Side-chain swaps in a nanobody against a VOC domain-containing protein

The target was a VOC domain-containing protein, represented by this sequence: MPGFASLAMLNLDAEDPAALATFYSQVLGWDVLHSTAEYAMIGDGSTSIGFGQVPGYSAPGWPGETTPKRYHLDFYVDDLDKAEEQALALGATKPSEQPTPDRWRVLLDPAGHPFDICLRS

The starting nanobody, numbered sequentially rather than by an antibody scheme, was: EVQLVESGGGLVQPGGSLRLSCAASGFTLSDDTMSWVRQAPGKGLEWIGRIDVLGNTRYNPSLQSLVTISRDNSKNTLYLQMNSLRAEDTATYYCARLEVFYPHIKDYWGQGTTVTVSS

A model of the two together, with the target as the first chain:
């Protein structure tokens, strides 16, 4: 049975949507489709991610005992060490909490959102 | 009000070059990915290429050796440079903002400028 809706895009909150869009466009090799101080969007022609400004924005606060990741992005990569190095060079940071660092790693984007890099195979 | 106005079309000899312009008003051109599209007489629309917010260009592979897209942010103007023109390049050329994003932004097209390559 077909659903009545289709997924349009994922959106992430940010203080600086343009900066966050640039970060993910470089991680994914996607075009920046729209970029203003209030909203930005990246895409590859079939999938989009948006970034919306939130006044008074604060990072989600992961890692922490009472601060779960909530929604987060998972990316396939071919080499965890190389991908981590590349993400850090683009402005990511690496928390010390890593439950399975041989198969996936948790990083924080420049806005403090946790995301995972995962081995493709 | 968003407007896109193409200019620079006209008659050109085969092998010649031409630069088309697209003046934008009502928005900042560099905030959006911008595209060039053409339509030959009696044919469908053919995508030429686009320039994204960061200045990265992508082209229709069949045209990429013949065309270059650029913009001048100080003039809020998009350009299409065409070289080695052939009779088959005769068409109406449009610039467009072809993005759909929240909240419900629609496509905007210019009225087009006609290029005729006369053999």
């Amino acid at each position: 049975m077909p659903g009545f809706a289709s997924l349009a895009m994922l959106n992430l909150d940010a203080e600086d949507p343009a900066a966050l869009a640039t970060f993910y466009s470089q991680v994914l090799g996607w075009d920046v489709l729209h970029s203003t101080a209030e909203y930005a969007m990246i895409g590859d022609g079939s999938t989009s991610i948006g970034f919306g400004q939130v006044p008074g924005y604060s990072a989600p606060g992961w890692p922490g005992e009472t601060t779960p990741k909530r929604y987060h992005l998972d990316f396939y990569v071919d080499d965890l060490d190389k991908a981590e190095e590349q993400a850090l060079a683009l402005g990511a940071t690496k928390p010390s909490e890593q439950p399975t660092p041989d198969r996936w790693r948790v990083l924080l984007d420049p806005a403090g959102h946790p995301f995972d890099i995962c081995l493709r195979s | 009000e968003v407007q896109l106005v193409e200019s620079g079309g006209g008659l050109v000899q085969p092998g010649g070059s031409l630069r088309l312009s697209c003046a934008a008003s009502g928005f900042t051109l560099s905030d959006d990915t911008m595209s060039w599209v053409r339509q030959a007489p009696g044919k469908g629309l053919e995508w030429i290429g686009r320039i994204d917010v960061l200045g990265n260009t992508r082209y229709n592979p069949s045209l990429q050796s013949l065309v270059t897209i650029s913009r001048d942010n100080s003039k809020n103007t998009l350009y299409l440079q065409m070289n080695s023109l052939r009779a088959e390049d005769t068409a109406t050329y449009y610039c467009a903002r072809l993005e759909v994003f929240y909240p419900h932004i629609k496509d905007y097209w210019g009225q087009g400028t006609t290029v005729t390559v006369s053999s």

All structures and changes in binding described here came from computation, not from experiment.

Trial 1 made the swap R58Y in CDR2 of the nanobody, and predicted affinity fell. A positively charged side chain gave way to a neutral aromatic one, but neither version could be placed reliably on the target, so no contact could explain the result. The starting design remained the parent sequence, the best so far and the basis for the next trial.

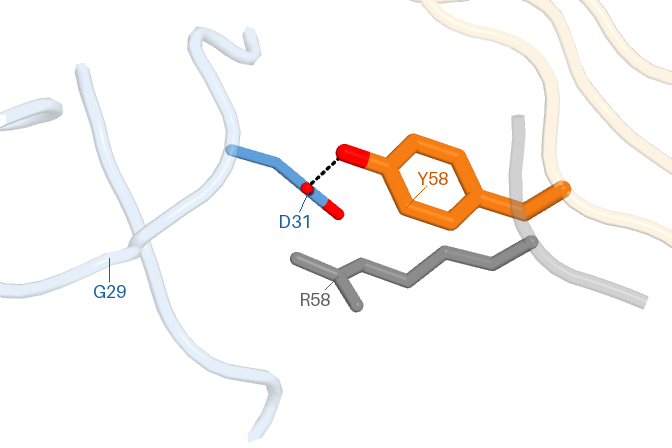
The R58Y swap near target G29 and D31, with the old side chain in gray, the new one in orange and target residues in blue. These views use one predicted model apiece and draw its polar contacts as dashes; only those that persist from model to model count as bonds in the text.

In trial 2, D32F in CDR1 was predicted to impair binding. It replaced a small acidic group with a large hydrophobic ring. The binding geometry was uncertain both before and after, and the swap was dropped.

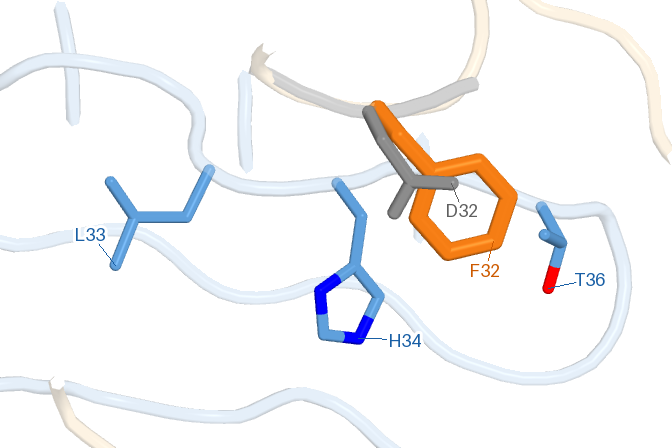
The D32F swap with target L33, H34 and T36.

Trial 3 tried D32H at the same position, and this variant was predicted to bind more weakly than the parent sequence. Histidine is smaller and more polar than phenylalanine, but it too removes the negative charge. That charge may have mattered, although there was no dependable model of the complex to show how.

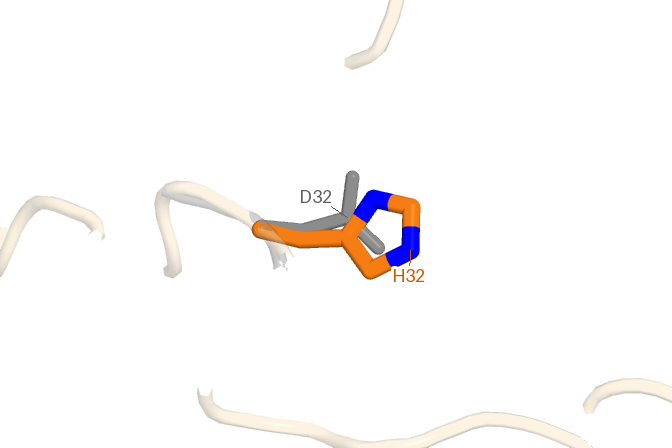
The D32H swap, with the old binder laid onto the new pose and no target residue close enough to draw.

Trial 4 combined L54Y in CDR2 with F101L in CDR3, and predicted affinity fell. One loop gained an aromatic ring while the other lost one. With the nanobody's placement still unresolved, the loss could not be traced to a contact or to either swap, and neither was kept.

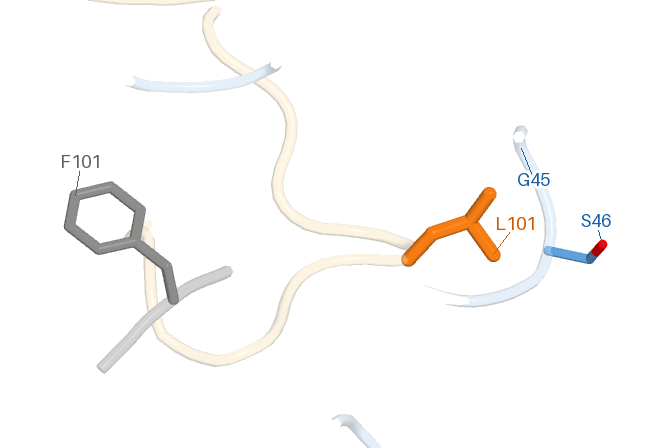
The F101L swap near target G45 and S46, with the old binder laid onto the new pose.

In trial 5, D52Y in CDR2 was predicted to improve binding. The nanobody now took up a credible position, with Y52 lying against D31 and L33 on a strand of the target. An aspartate here would probably have been repelled by target D31 and offered little to the leucine, whereas tyrosine supplied a broad, uncharged surface. This variant became the parent sequence.

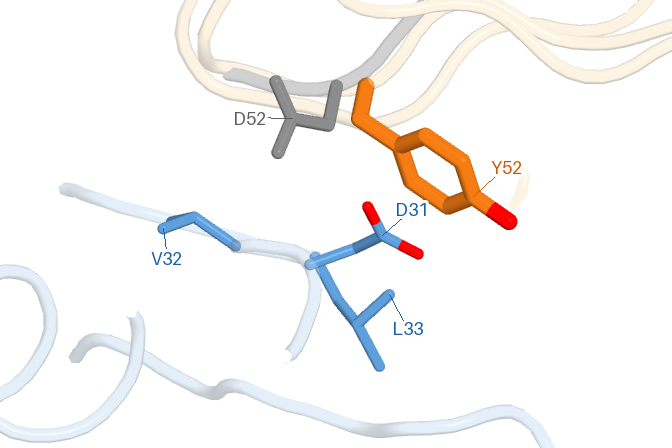
The D52Y swap with target D31, V32 and L33.

Trial 6 introduced T33A in CDR1, and predicted affinity rose. Nanobody T33 had made a backbone-to-backbone hydrogen bond with target L33 and a further hydrogen bond to that residue's backbone. Alanine kept the former, lost the latter and packed against the leucine. Elsewhere, nanobody R58 settled against target D31 and formed a salt bridge with it. The smaller, nonpolar side chain may have let the nanobody sit more snugly on the strand. T33A was carried forward.

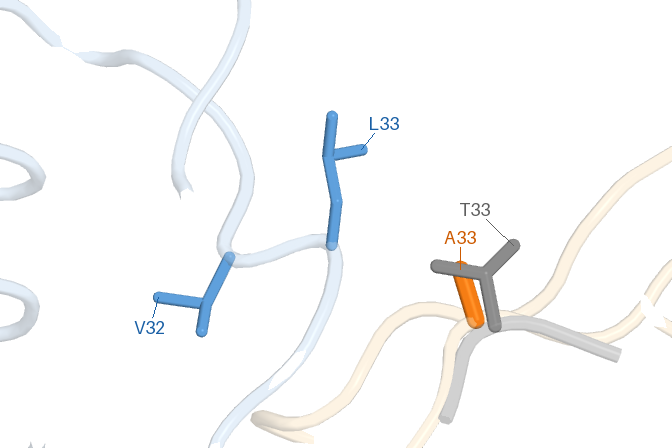
The T33A swap with target V32 and L33.

Trial 7 paired D31E in the nanobody's CDR1 with F101E in CDR3, and the variant was predicted to bind far more tightly. Like the aspartate before it, E31 shared a backbone hydrogen bond with target S35 and rested against T36 in the adjoining loop. F101 had touched target M41, whereas E101 had no lasting partner.

The new contacts appeared elsewhere in CDR3, where L98 met target L33, V100 met target Y39 and I105 met target M41. Replacing the bulky ring with a side chain that favors water may have freed the loop to lay these hydrophobic residues on the target. Neither swap was tested alone, so the gain belonged to the pair, and both entered the parent sequence.

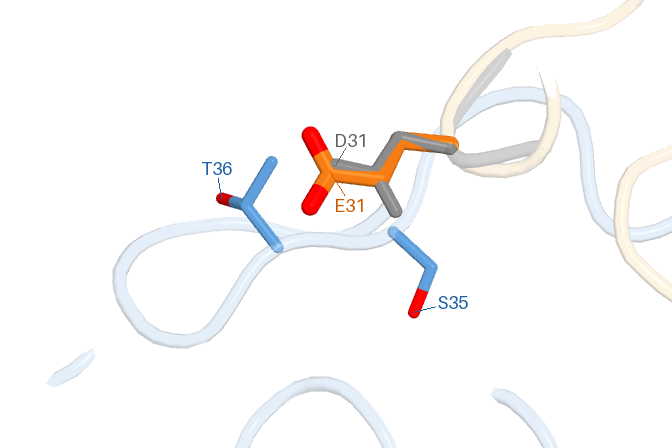
The D31E swap with target S35 and T36.

In trial 8, N56R and R58Y, both in CDR2, were together predicted to impair binding. In the parent sequence, N56 hydrogen-bonded to target D31 and R58 formed the salt bridge. The variant exchanged these roles, with R56 making the salt bridge and Y58 hydrogen-bonding to the aspartate and lying against it. Nanobody V53 also lost touch with target S35, and L98 with target L33. Relocating the charge apparently did not preserve the wider fit, and the pair was set aside.

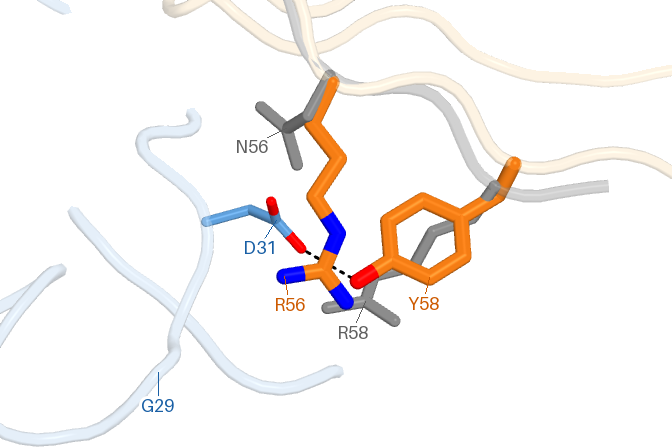
The R58Y and N56R swaps with target G29 and D31.

Trial 9 made the CDR2 swap Y52K, and predicted affinity fell sharply. The tyrosine had covered target D31 and L33, and with lysine the nanobody could no longer be positioned with confidence. A positive charge might seem a natural partner for target D31, but both lysine and aspartate fared worse here than tyrosine. This suggested that the site depended on the flat packing surface of a ring.

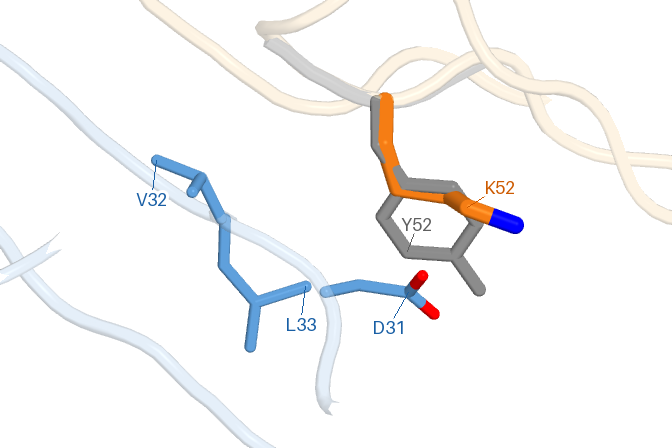
The Y52K swap with target D31, V32 and L33.

The variant in trial 10 carried Y52F and N56Y in CDR2 and was predicted to bind more weakly. F52 retained the packing against target D31 and L33, but Y56 only grazed D31, to which the asparagine had hydrogen-bonded. The missing bond was a plausible cause, although this trial alone could not separate the swaps. The parent sequence stayed as it was.

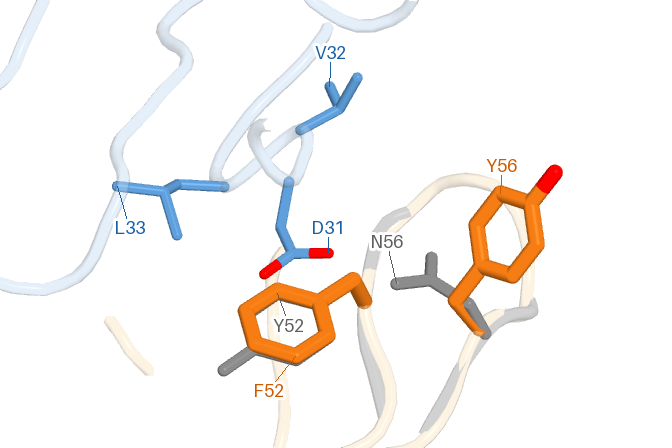
The Y52F and N56Y swaps with target D31, V32 and L33.

Trial 11 joined D32N in CDR1 to L98F in CDR3, a combination predicted to impair binding. N32 preserved the hydrogen bond to target H34. F98, however, made no consistent contact where the leucine had met target L33, and the packing of V100 on target Y39 and of I105 on target M41 disappeared. The larger ring may have unsettled CDR3, though the lost charge at position 32 could also have contributed. Both swaps were dropped.

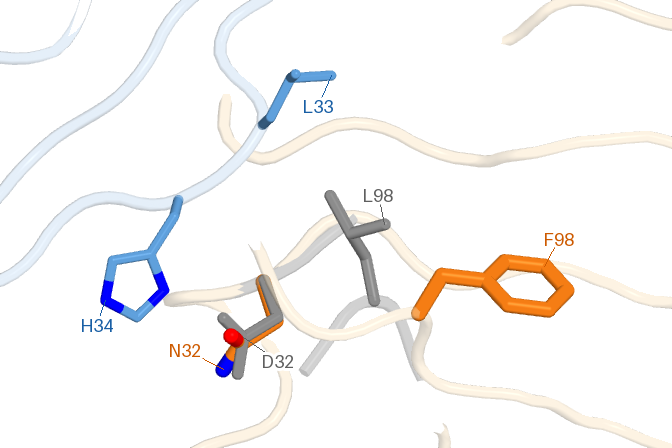
The D32N and L98F swaps with target L33 and H34.

With R58Y in CDR2 and V100I in CDR3, predicted affinity fell in trial 12. Isoleucine reached the same target residues as valine, namely H34, Y39 and M41, so its extra carbon found no new partner. Y58 replaced the salt bridge to target D31 with a hydrogen bond and packing, and nanobody V53 lost contact with target S35. The altered contacts pointed toward position 58 without isolating it, and neither swap was retained.

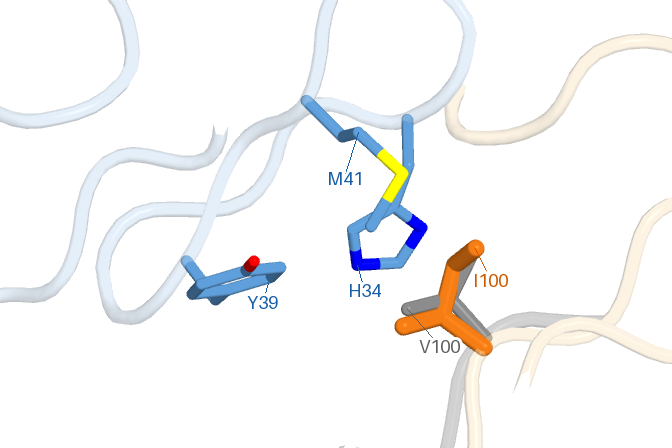
The V100I swap with target H34, Y39 and M41.

Trial 13 tested R58S alone, and the nanobody was predicted to bind more weakly. The short, neutral serine gave up the salt bridge with target D31 and made no stable contact of its own. Nanobody V53 gained packing against target L33, but this apparently did not make up for the arginine's reach and charge.

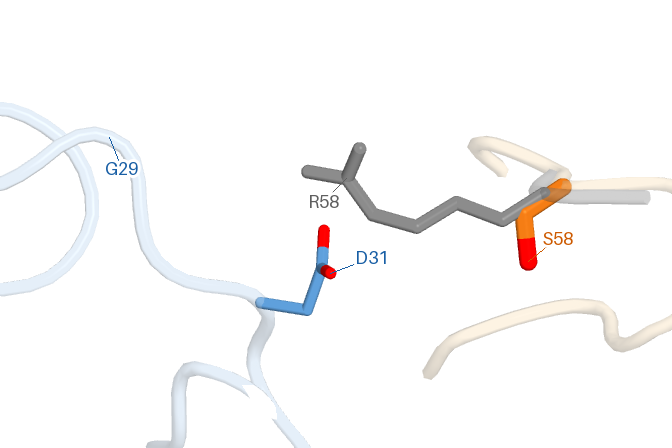
The R58S swap with target G29 and D31.

In trial 14, R58Y was made by itself in the current parent sequence and was predicted to impair binding. Tyrosine lay against target D31 and hydrogen-bonded to it, but could not form a salt bridge. As in trial 8, nanobody V53 parted from target S35 and L98 from target L33, so R58Y was sufficient for those losses. With both a small and a large neutral residue falling short, the positive charge seemed important, and R58 stayed.

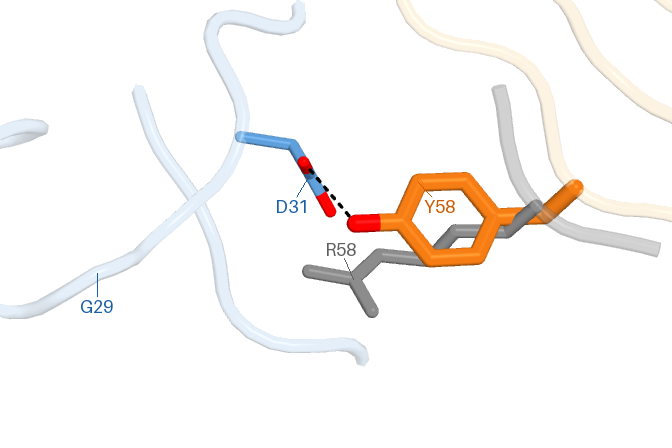
The R58Y swap with target G29 and D31.

Trial 15 isolated D32N in CDR1, and predicted affinity fell. Aspartate and asparagine both hydrogen-bonded to target H34, so the contacts did not explain the difference. The two are nearly alike in shape, and a charged acceptor may simply be the stronger partner for histidine. That reading also fitted D32F and D32H, which had removed the same charge. The parent sequence kept D32.

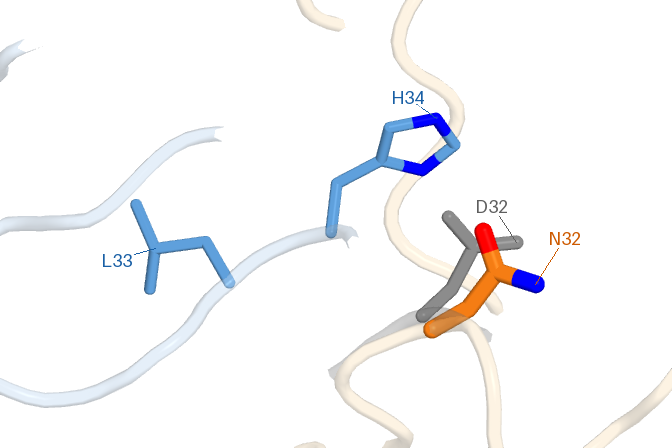
The D32N swap with target L33 and H34.

Trial 16 made Y52F alone in CDR2, and predicted affinity was essentially unchanged. Phenylalanine covered target D31 and L33 as tyrosine had, which implied that the ring mattered and the hydroxyl added little. It also made N56Y the likelier cause of the loss in trial 10. In the absence of a gain, Y52 remained.

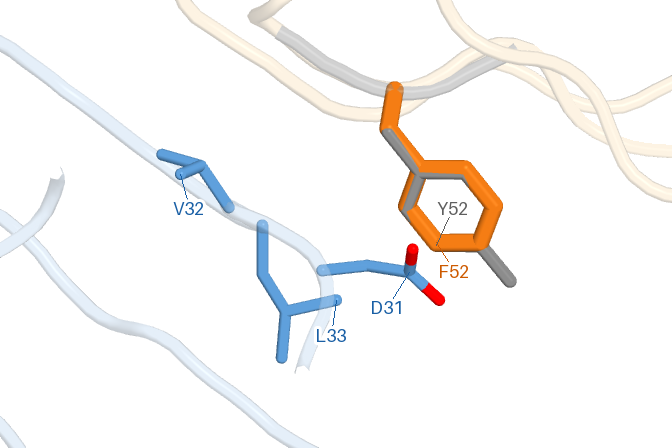
The Y52F swap with target D31, V32 and L33.

In trial 17, the CDR3 variant I105V was predicted to bind about as tightly as the parent sequence. Valine is one carbon smaller than isoleucine but still reached target M41, so either branched hydrophobic residue seemed adequate beside the flexible methionine. The swap was not carried forward.

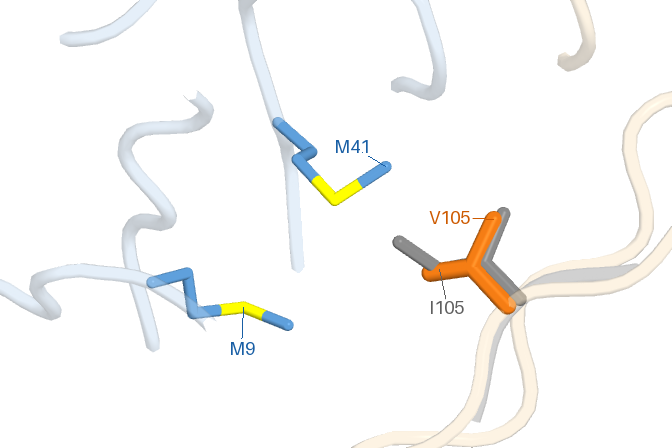
The I105V swap with target M9 and M41.

Trial 18 introduced V53Y in CDR2, which was predicted to impair binding. Valine had made a backbone-to-backbone hydrogen bond with target V32 while nestling against V32, H34 and S35. Tyrosine kept the bond and the contacts with V32 and S35 but lost H34. Its long ring probably could not occupy the space that the compact valine filled, and V53 was retained.

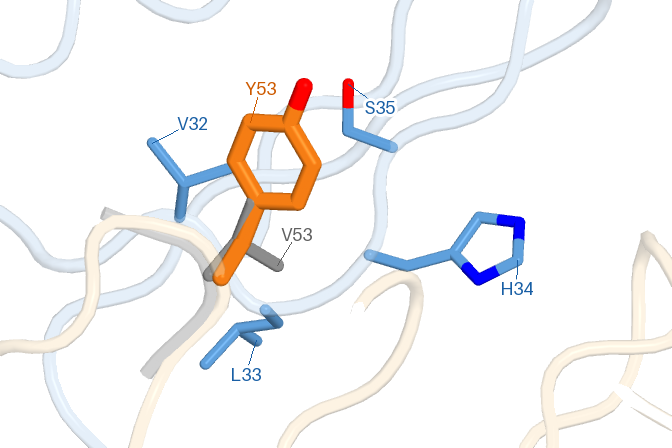
The V53Y swap with target V32, L33, H34 and S35.

The best design overall was the variant from trial 7, carrying D31E, T33A, D52Y and F101E. It was predicted to bind far more tightly than the starting nanobody, and its interface was modelled with moderate confidence. Its sequence was: EVQLVESGGGLVQPGGSLRLSCAASGFTLSEDAMSWVRQAPGKGLEWIGRIYVLGNTRYNPSLQSLVTISRDNSKNTLYLQMNSLRAEDTATYYCARLEVEYPHIKDYWGQGTTVTVSS

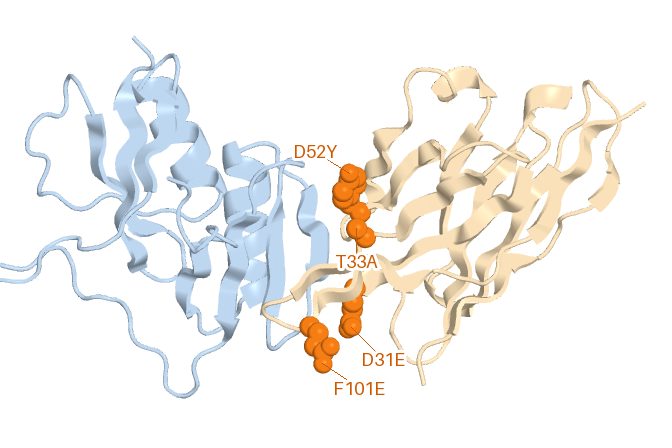
The whole final complex, with the target in pale blue, the nanobody in pale orange and the side chains that differ from the start as orange spheres.

The predictions favored a binder that gripped the target strand from D31 to S35. Nanobody E31, A33 and V53 made backbone hydrogen bonds to target S35, L33 and V32, respectively, and L54 added packing on V32. Compact nonpolar side chains suited positions 33 and 53. Around target D31, the preferred set was an aromatic ring at nanobody position 52, a hydrogen-bonding asparagine at 56 and a salt-bridging arginine at 58. Target H34 was best served by aspartate at position 32.

In CDR3, the predictions favored moderately sized aliphatic residues, with L98 on target L33, V100 on target H34, Y39 and M41, and isoleucine or valine at 105 on M41. Nanobody Y102 also leaned on target Y39. Glutamate at 101 was favored as part of a pair with D31E. The changes to avoid in the nanobody were a charged residue at 52, loss of the charge at 32 or 58, and a bulky ring at 53, probably at 56 and possibly at 98.